Side-chain replacements in a minibinder against hydroxyacylglutathione hydrolase

The target is hydroxyacylglutathione hydrolase from Ochrophyta.

Target sequence: MKVIVVPVLDDNFAYLLSDAAGVTAAVDPAEADKVLKVANDQGLTISKVLTTHKHHDHAGGNNAIARRITGLEIVGGEIDRVQGATRTVKDGDTLRVGGISVKCIHTSGHTMGHICYYATEGEQKAVFTGDTLFVGGAGRFFEGTPEEMQHSLGDKLGKLPPETLVYCGHEYTSSNYLFAQSLDPENEDLKREVAIASERLRKGEHTVPSTIAKELATNPFMRAHEPSIQARAGLGDGSTTAAVLGKIRKMKNAF

Starting minibinder sequence: MDERYRAFLAIVAKYLDNAPRVEELRRAVEARGFGNMSNEDLADLVSELQVRALRRSLPSATPEQLEVKRAEARSYMRGRLADLQ

Co-folded model of the target and the binder:
């Protein structure tokens, strides 16, 4: 299983997810021409599009890429009514990209119909998180509640195998880490990852992939259950994890 | 109130999620006149509001960190303002 990072628009990531034979899905190919050029230069055949959610910077290239590829399957969450979708999915649905198994995980919060795609081939594990989970952050709660977002982040994504690679929708790590450090200044794992990310960005590299383990150790939105995060949010022992998550979301929006 | 202006304020209210900051923006837009502002002018105003907020939250923010904040806010607002058309 191979993943190619394709920067699109100002700060978005599209991805090419390929099995060992080169059977390929494009994830959120918002600039169709750019994604097709990368696939062609690599000798890859795109057979599917996996769309995480309805927003134009993720789904907006779907019609353009469908005009270029005969028989293209465009996958999207049934609730989001993703542009150009030929197949709708819900929580627990499975699909394949050649030899790759993909489990669809419904992660409401950022949009009500957001889908994360959990891909496995042999021992290799990757999750495409769109705008639900970022490196060091999480998507704004435009359509969902703190309870829905906590369920998506903590009960679903946080329960994936810790070695699972995280491929998110935007290069927001630099700004996400500013807030994360302001909230959790004594986190030594976070300090280390901030330095690594800063060096990668200085070299013109990307901060994806992360891992579920890394996000559980560093990301305040994956750590709302931690007493240290609860205390920094100004909430007491009786507060739910969802309430803490809602508070740190408001704090980051104000930041 | 102009319907387009109401839609702009609704977008910004969701994005900022901060009532005092929305009010600050409303006053700035009303002082200039909404009809006198292009989508670029509106995006620039929101982005400068976000930079000012980061300066308050993190007085040690470097010029580079402030520019990252500005660019992210401007990019978001450009995309959302295009949807008003």
């Amino acid at each position: 299983m191979k993943v190619i990072v394709v920067p699109v628009l100002d700060d978005n990531f599209a991805y090419l997810l390929s099995d060992a034979a080169g059977v390929t899905a494009a994830v959120d190919p918002a600039e169709a021409d750019k994604v097709l050029k990368v696939a062609n230069d690599q000798g890859l055949t795109i057979s599917k599009v996996l769309t995480t959610h309805k927003h134009h910077d993720h789904a907006g290239g779907n019609n353009a890429i469908a005009r270029r590829i005969t028989g293209l399957e465009i996958v999207g969450g049934e609730i989001d009514r993703v542009q150009g979708a030929t197949r709708t999915v819900k929580d627990g649905d499975t699909l394949r990209v050649g030899g790759i198994s993909v489990k669809c995980i419904h992660t409401s919060g950022h949009t009500m119909g957001h889908i994360c795609y959990y891909a496995t081939e042999g021992e290799q594990k990757a999750v495409f998180t769109g705008d639900t989970l970022f490196v060091g952050g999480a998507g704004r709660f435009f359509e969902g509640t703190p309870e829905e977002m906590q369920h998506s982040l903590g009960d679903k994504l946080g329960k994936l195998p810790p070695e699972t690679l995280v491929y998110c929708g935007h290069e927001y790590t630099s700004s996400n880490y500013l807030f994360a450090q302001s909230l959790d200044p004594e986190n030594e794992d976070l300090k280390r990852e901030v330095a690594i990310a800063s060096e990668r960005l200085r070299k013109g590299e990307h901060t994806v992939p992360s891992t579920i383990a890394k996000e559980l150790a560093t990301n305040p939105f994956m750590r709302a259950h931690e007493p240290s995060i609860q205390a920094r949010a100004g909430l007491g022992d009786g507060s739910t994890t969802a309430a803490v998550l809602g508070k740190i979301r408001k704090m980051k929006n104000a930041f | 109130m102009d319907e387009r202006y109401r839609a702009f304020l609704a977008i910004v209210a969701k994005y900022l999620d901060n009532a005092p900051r929305v009010e600050e923006l409303r006053r700035a837009v009303e002082a200039r006149g909404f009809g006198n502002m292009s989508n670029e002018d509106l995006a620039d105003l929101v982005s400068e509001l976000q930079v000012r907020a980061l300066r308050r939250s993190l007085p040690s923010a470097t010029p580079e960190q402030l520019e990252v904040k500005r660019a992210e806010a401007r990019s978001y607002m450009r995309g959302r303002l295009a949807d008003l058309q």

All structures and binding outcomes described here are computed predictions rather than measurements.

The first round makes L16A/Q65M in the binder, where L16 grazes target N253 and Q65 rests against target L178. Predicted affinity falls sharply relative to the starting design. The variant has no reliable placement on the target, and the loss cannot be assigned to either replacement. The starting sequence remains the working design.

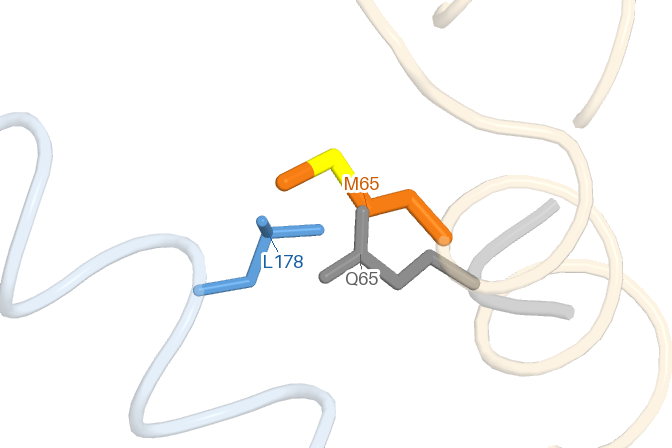
Q65M beside target L178, with the old side chain in gray, the new one in orange and target residues in blue. Dashes in these pictures mark polar contacts in a single prediction; the discussion ignores those that don't recur across predictions.

E72A/Y76H alters the fourth helix, where E72 lies against target Y172 and hydrogen-bonds to S175, and Y76 leans on target F142. With these replacements, predicted binding goes down. A72 only brushes S175 and H76 only brushes Y172, while binder S75 switches its hydrogen bond from target D10 to D11. Both smaller side chains give up contacts, which probably explains the decline.

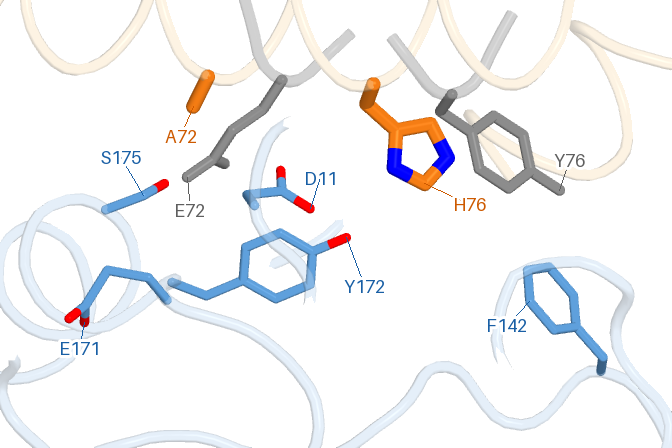
E72A/Y76H with target D11, F142, E171, Y172 and S175.

L54P replaces a third-helix leucine that sits against the target's terminal F255. The binder bearing it is predicted to engage the target far less tightly than the working design, and no dependable complex emerges. Proline removes much of a hydrophobic side chain and lacks the backbone NH that a helix uses, so it may damage both contact and fold.

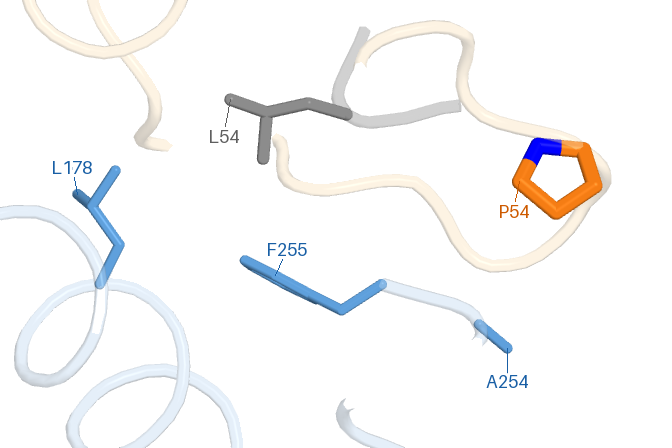
L54P, laid onto the earlier design's pose, with target L178, A254 and F255.

In R21I/Y76W, the original arginine hydrogen-bonds to the backbone of target N253 and A254, and the tyrosine contacts target F142. The variant has lower predicted affinity. W76 still meets F142, but I21 makes no consistent contact, and binder D17 loses its salt bridge to target K250 and its hydrogen bond to N253. Isoleucine cannot reproduce arginine's hydrogen bonds, a plausible cause, although the tryptophan may contribute.

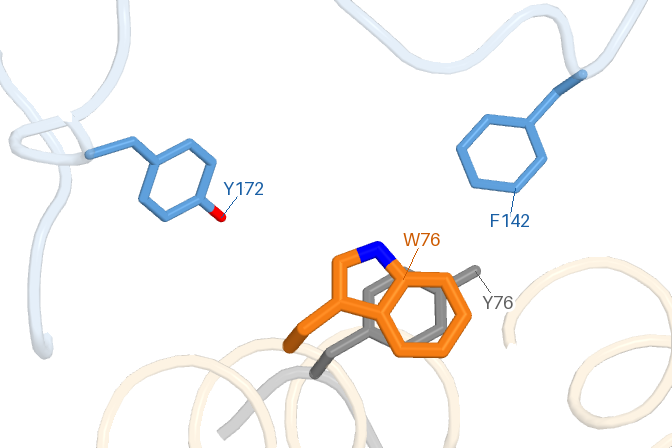
Y76W with target F142 and Y172.

D17S/A53D changes the loop aspartate that bonds to target K250 and N253, together with an alanine at the fringe of target A254 and F255. Computed affinity decreases greatly, and the binder finds no convincing position. A salt-bridging charge is removed while another charge arrives near a hydrophobic ring and the target's acidic terminus; this round cannot tell which matters.

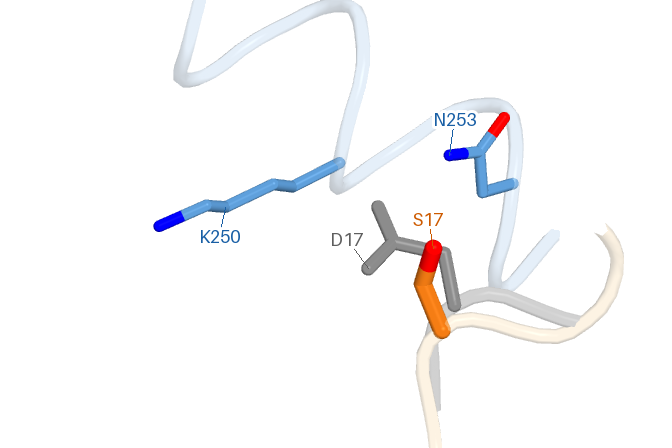
D17S with target K250 and N253.

A7G removes a methyl group from the first helix, at a position with no consistent target contact. When this replacement is made, predicted binding goes up. G7 makes no steady contact either, so the interface does not explain the gain. A7G enters the working design.

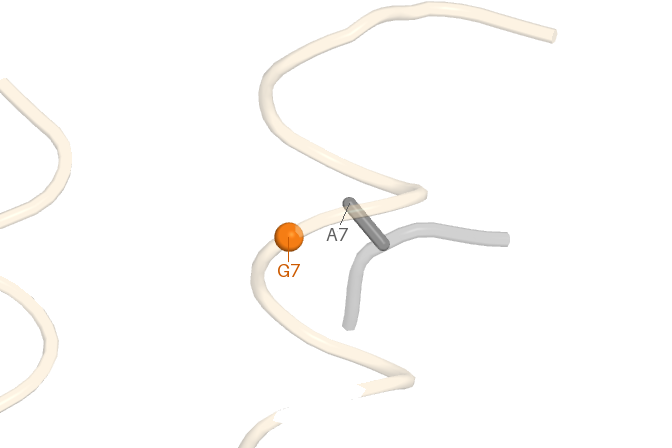
A7G, with no target residue close enough to be drawn.

V68I/Y76E replaces a valine that skims target S174 and S175 and the tyrosine beside target F142. This binder is expected to engage the target more tightly than the working design. I68 remains peripheral, whereas E76 forms a salt bridge with target R140 and lies against Y172. Binder Y15 and R80 now contact F142, and R80 also reaches target H55, although binder R21 and L58 give up some contact with the target's end. The new charge pair is the likeliest benefit, though it is not tested alone. Both replacements are carried forward.

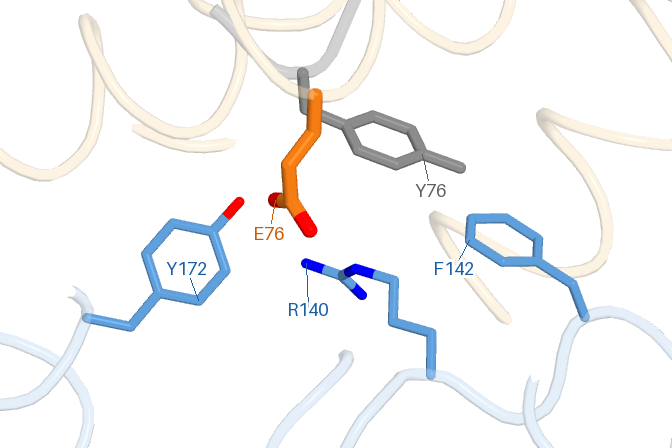
Y76E with target R140, F142 and Y172.

Q50M/I68F concerns two marginal positions, Q50 near target R140 and N253, and I68 near target S174 and S175. Predicted affinity is lower than for the working design. M50 stays marginal and F68 settles against S174, but hydrogen bonds from binder D17, S57 and S75 to target N253, A254 and D10 disappear, with S75 turning to D11. The added hydrophobic bulk may nudge the binder out of register with its polar partners.

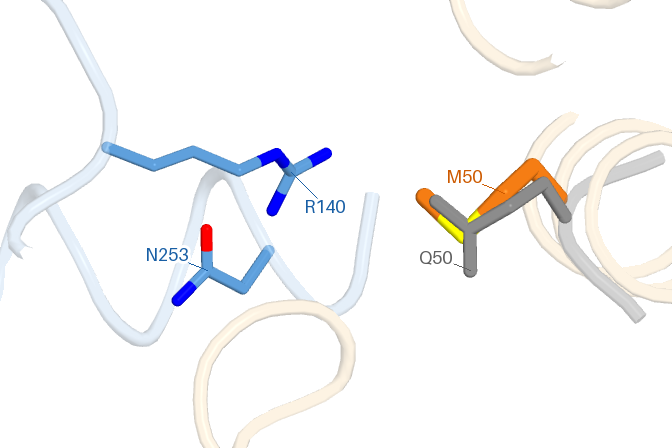
Q50M with target R140 and N253.

D17S/N18D changes the aspartate paired with target K250 and N253 and its loop neighbour, which has no regular target contact. Modelled affinity increases. S17 gives up the salt bridge but lies against both residues and keeps the hydrogen bond to N253; D18 forms no lasting contact. The salt bridge is thus dispensable here, perhaps because the loop retains a negative charge. The result also casts suspicion on A53D in the earlier pairing, although the background differs. Both replacements join the working design.

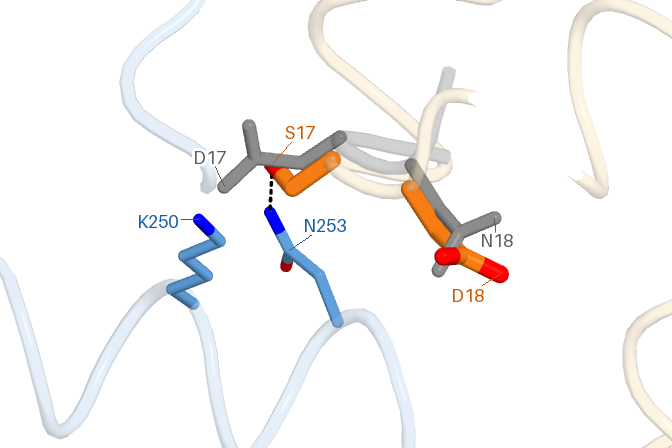
D17S/N18D with target K250 and N253.

E76Y/A82M restores tyrosine in place of the glutamate bonded to target R140 and Y172, and enlarges an alanine that touches target H56. With this pair, predicted binding goes down. M82 still meets H56, while Y76 returns to target F142 and binder Y15 loses its F142 contact and a hydrogen bond to R140. This largely reverses the changes seen with Y76E and supports the inference that glutamate suits the site. E76 and A82 stay.

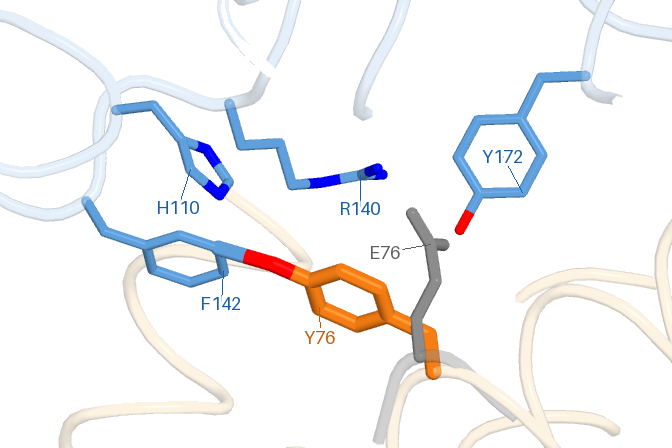
E76Y with target H110, R140, F142 and Y172.

E72L/S75R replaces the glutamate that contacts target Y172 and S175 and the serine hydrogen-bonded to target D10. The resulting binder is predicted to hold the target much less tightly. L72 rests on S175 without a hydrogen bond, and R75 finds no stable partner despite the acidic residues in this region. The binder shifts toward target Q181, and its K14 and Y15 lose contacts with target F142 and R140. The two original polar side chains may help hold the helix in position.

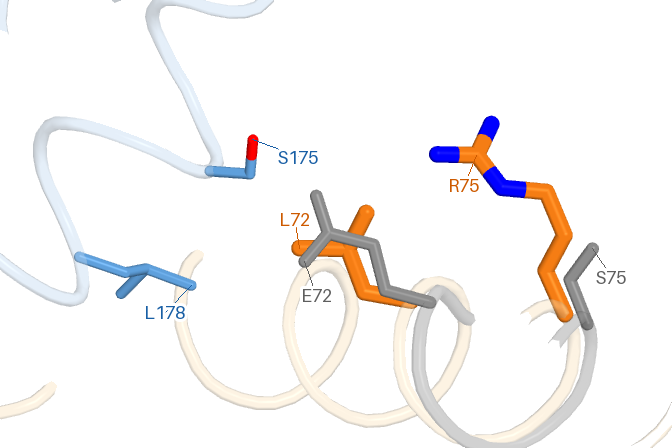
E72L/S75R with target S175 and L178, the old binder laid onto the new pose.

L54R/E72K puts positive charges in place of the leucine on target F255 and the glutamate at target Y172 and S175. The variant's predicted affinity is far lower, with no trustworthy bound arrangement. Losing a hydrophobic contact and reversing the charge of a hydrogen-bond acceptor could each be responsible.

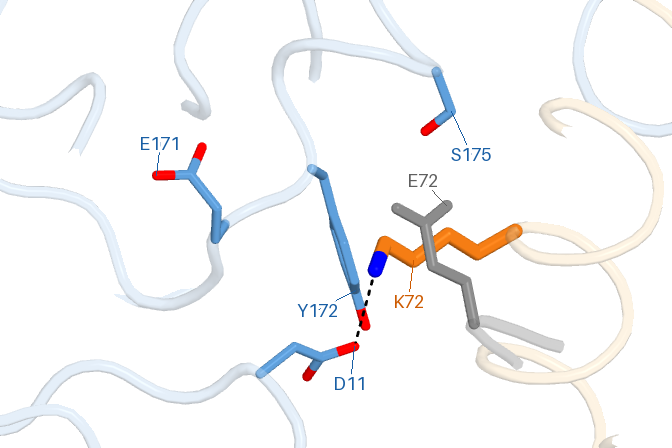
E72K with target D11, E171, Y172 and S175.

E72M/R80N changes the same glutamate along with the arginine that lies against target H55 and F142. Computed affinity drops steeply, and the binder's location is again uncertain. Methionine has glutamate's reach but no carboxylate to offer S175, and asparagine is probably too short to span both rings.

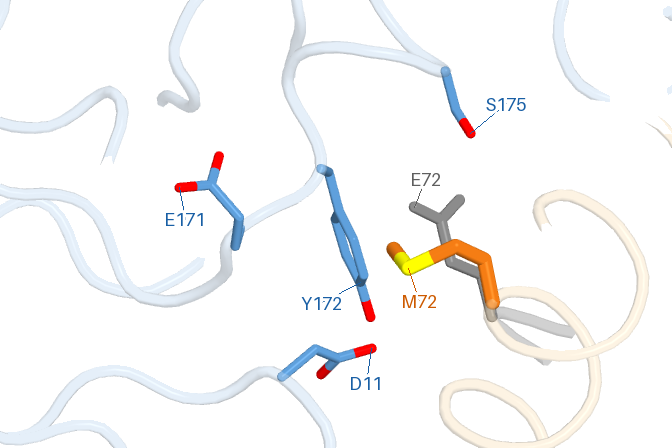
E72M, laid onto the earlier design's pose, with target D11, E171, Y172 and S175.

Y15F/E72L pairs a replacement of E72 with removal of the hydroxyl from Y15, which hydrogen-bonds to target R140 and rests on both R140 and F142. Predicted binding goes down by a wide margin. The binder adopts a different orientation, with F15 just reaching target A254 and F255, and L72 against S175. Every replacement of E72 has accompanied a loss, which suggests that its carboxylate matters, though none is made alone.

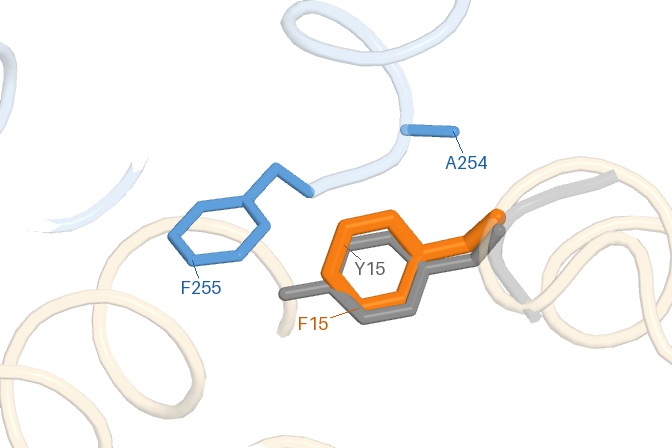
Y15F with target A254 and F255, the old binder laid onto the new pose.

D83N neutralizes an aspartate that lies against target H56 and hydrogen-bonds to its backbone. The binder bearing it is expected to engage the target less tightly than the working design. N83 loses the bond and keeps only a glancing contact. Since the two side chains are nearly the same size, the charged carboxylate is probably the better acceptor here.

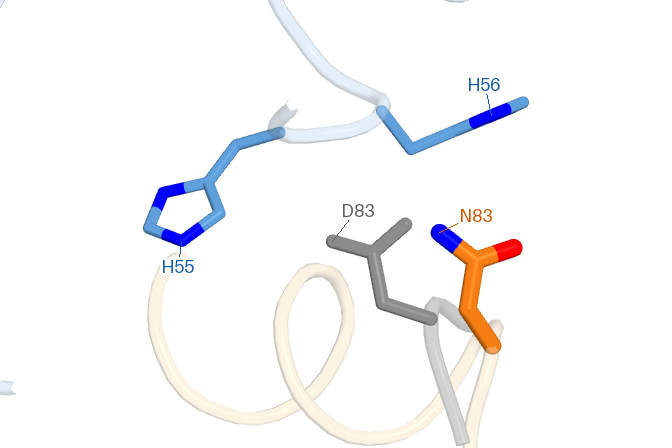
D83N with target H55 and H56.

K69R exchanges the lysine hydrogen-bonded to the backbone of target F255 for another basic residue. Predicted affinity is similar. R69 makes the same bond, and binder R80 gains one to target H55. Either long, positive donor appears to suit the end of the target chain, and the working design keeps K69.

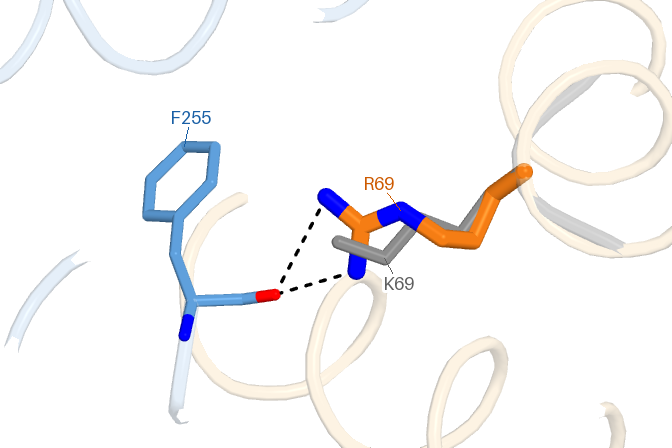
K69R with target F255.

Y15F/L16D changes the tyrosine at target R140 and F142 and the leucine that grazes target N253 and A254. Modelled affinity is roughly maintained. F15 still rests on R140 and F142 without hydrogen bonding, and D16 stays peripheral. Binder K14 and S17 gain hydrogen bonds to the target backbone, perhaps offsetting those that S17 and R21 lose to N253. The hydroxyl thus seems dispensable in this setting, pointing to E72L as the likelier cause of the earlier loss. Neither replacement is adopted.

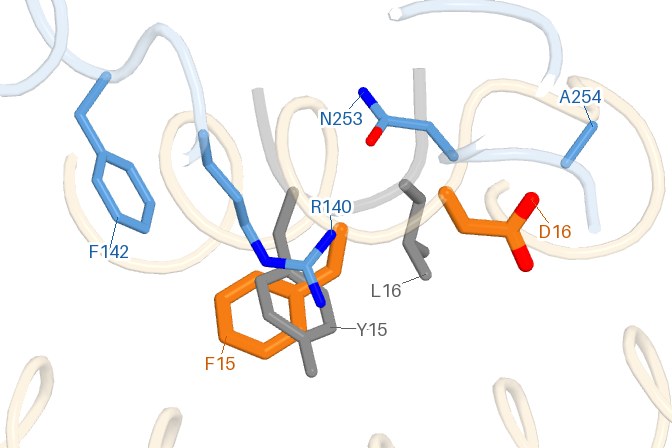
Y15F/L16D with target R140, F142, N253 and A254.

L16A shortens that same leucine at the edge of target N253 and A254, this time alone. Predicted binding goes down. A16 skims only N253, and binder Y15, S17 and E76 each lose an interaction, while R21 and E76 pick up others. Because aspartate is tolerated alongside Y15F, hydrophobicity seems not to be required; a side chain larger than alanine may help shape the adjoining loop.

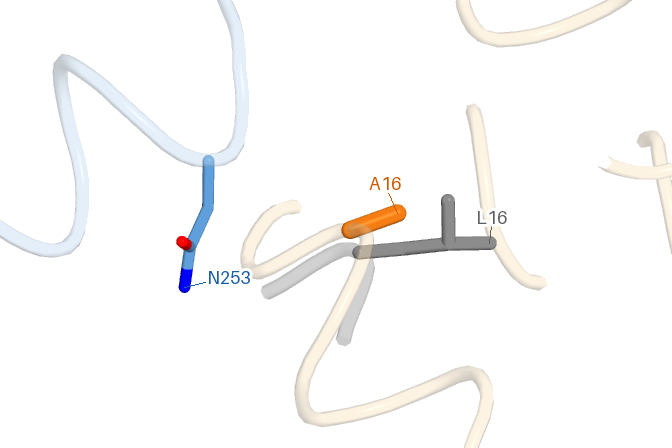
L16A with target N253.

The best design overall carries A7G/D17S/N18D/V68I/Y76E. Its interface is modelled with confidence, and it is predicted to bind far better than the starting design.

Final sequence: MDERYRGFLAIVAKYLSDAPRVEELRRAVEARGFGNMSNEDLADLVSELQVRALRRSLPSATPEQLEIKRAEARSEMRGRLADLQ

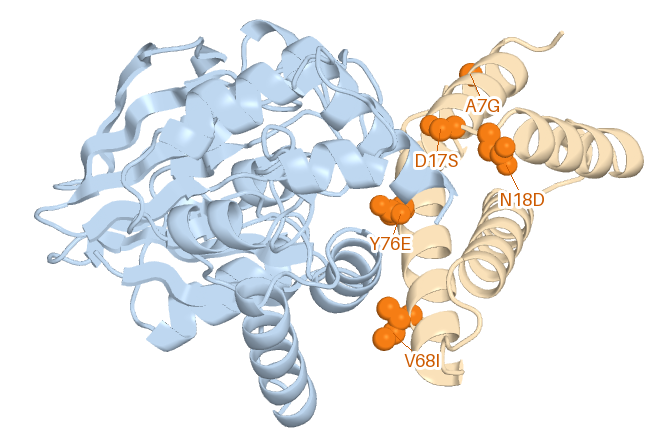
The final complex, with the target in pale blue, the binder in pale orange and side chains that differ from the start as orange spheres.

Against this target, the predictions favor a fourth helix rich in polar contacts. It carries glutamate at 72 for target Y172 and S175, glutamate at 76 for R140 and Y172, and aspartate at 83 for the H56 backbone. Binder S75 and R78 meet target D10, and R80 spans target H55 and F142, although these positions are tested only in pairs or not at all. From the first helix, an aromatic ring at 15 covers target R140 and F142.

At the target's C-terminal end, the favored binder offers leucine at 54 and lysine or arginine at 69 to F255, with serine at 17 (accompanied by D18) and arginine at 21 hydrogen-bonding to N253. Glycine at 7 is favored for reasons the contacts do not reveal. The predictions argue against proline at 54, alanine at 16 and asparagine at 83. On the less direct evidence of paired replacements, they also discourage removing the carboxylate at 72, placing a ring at 76, introducing charge at 53 or 54, and adding hydrophobic bulk at 50 and 68.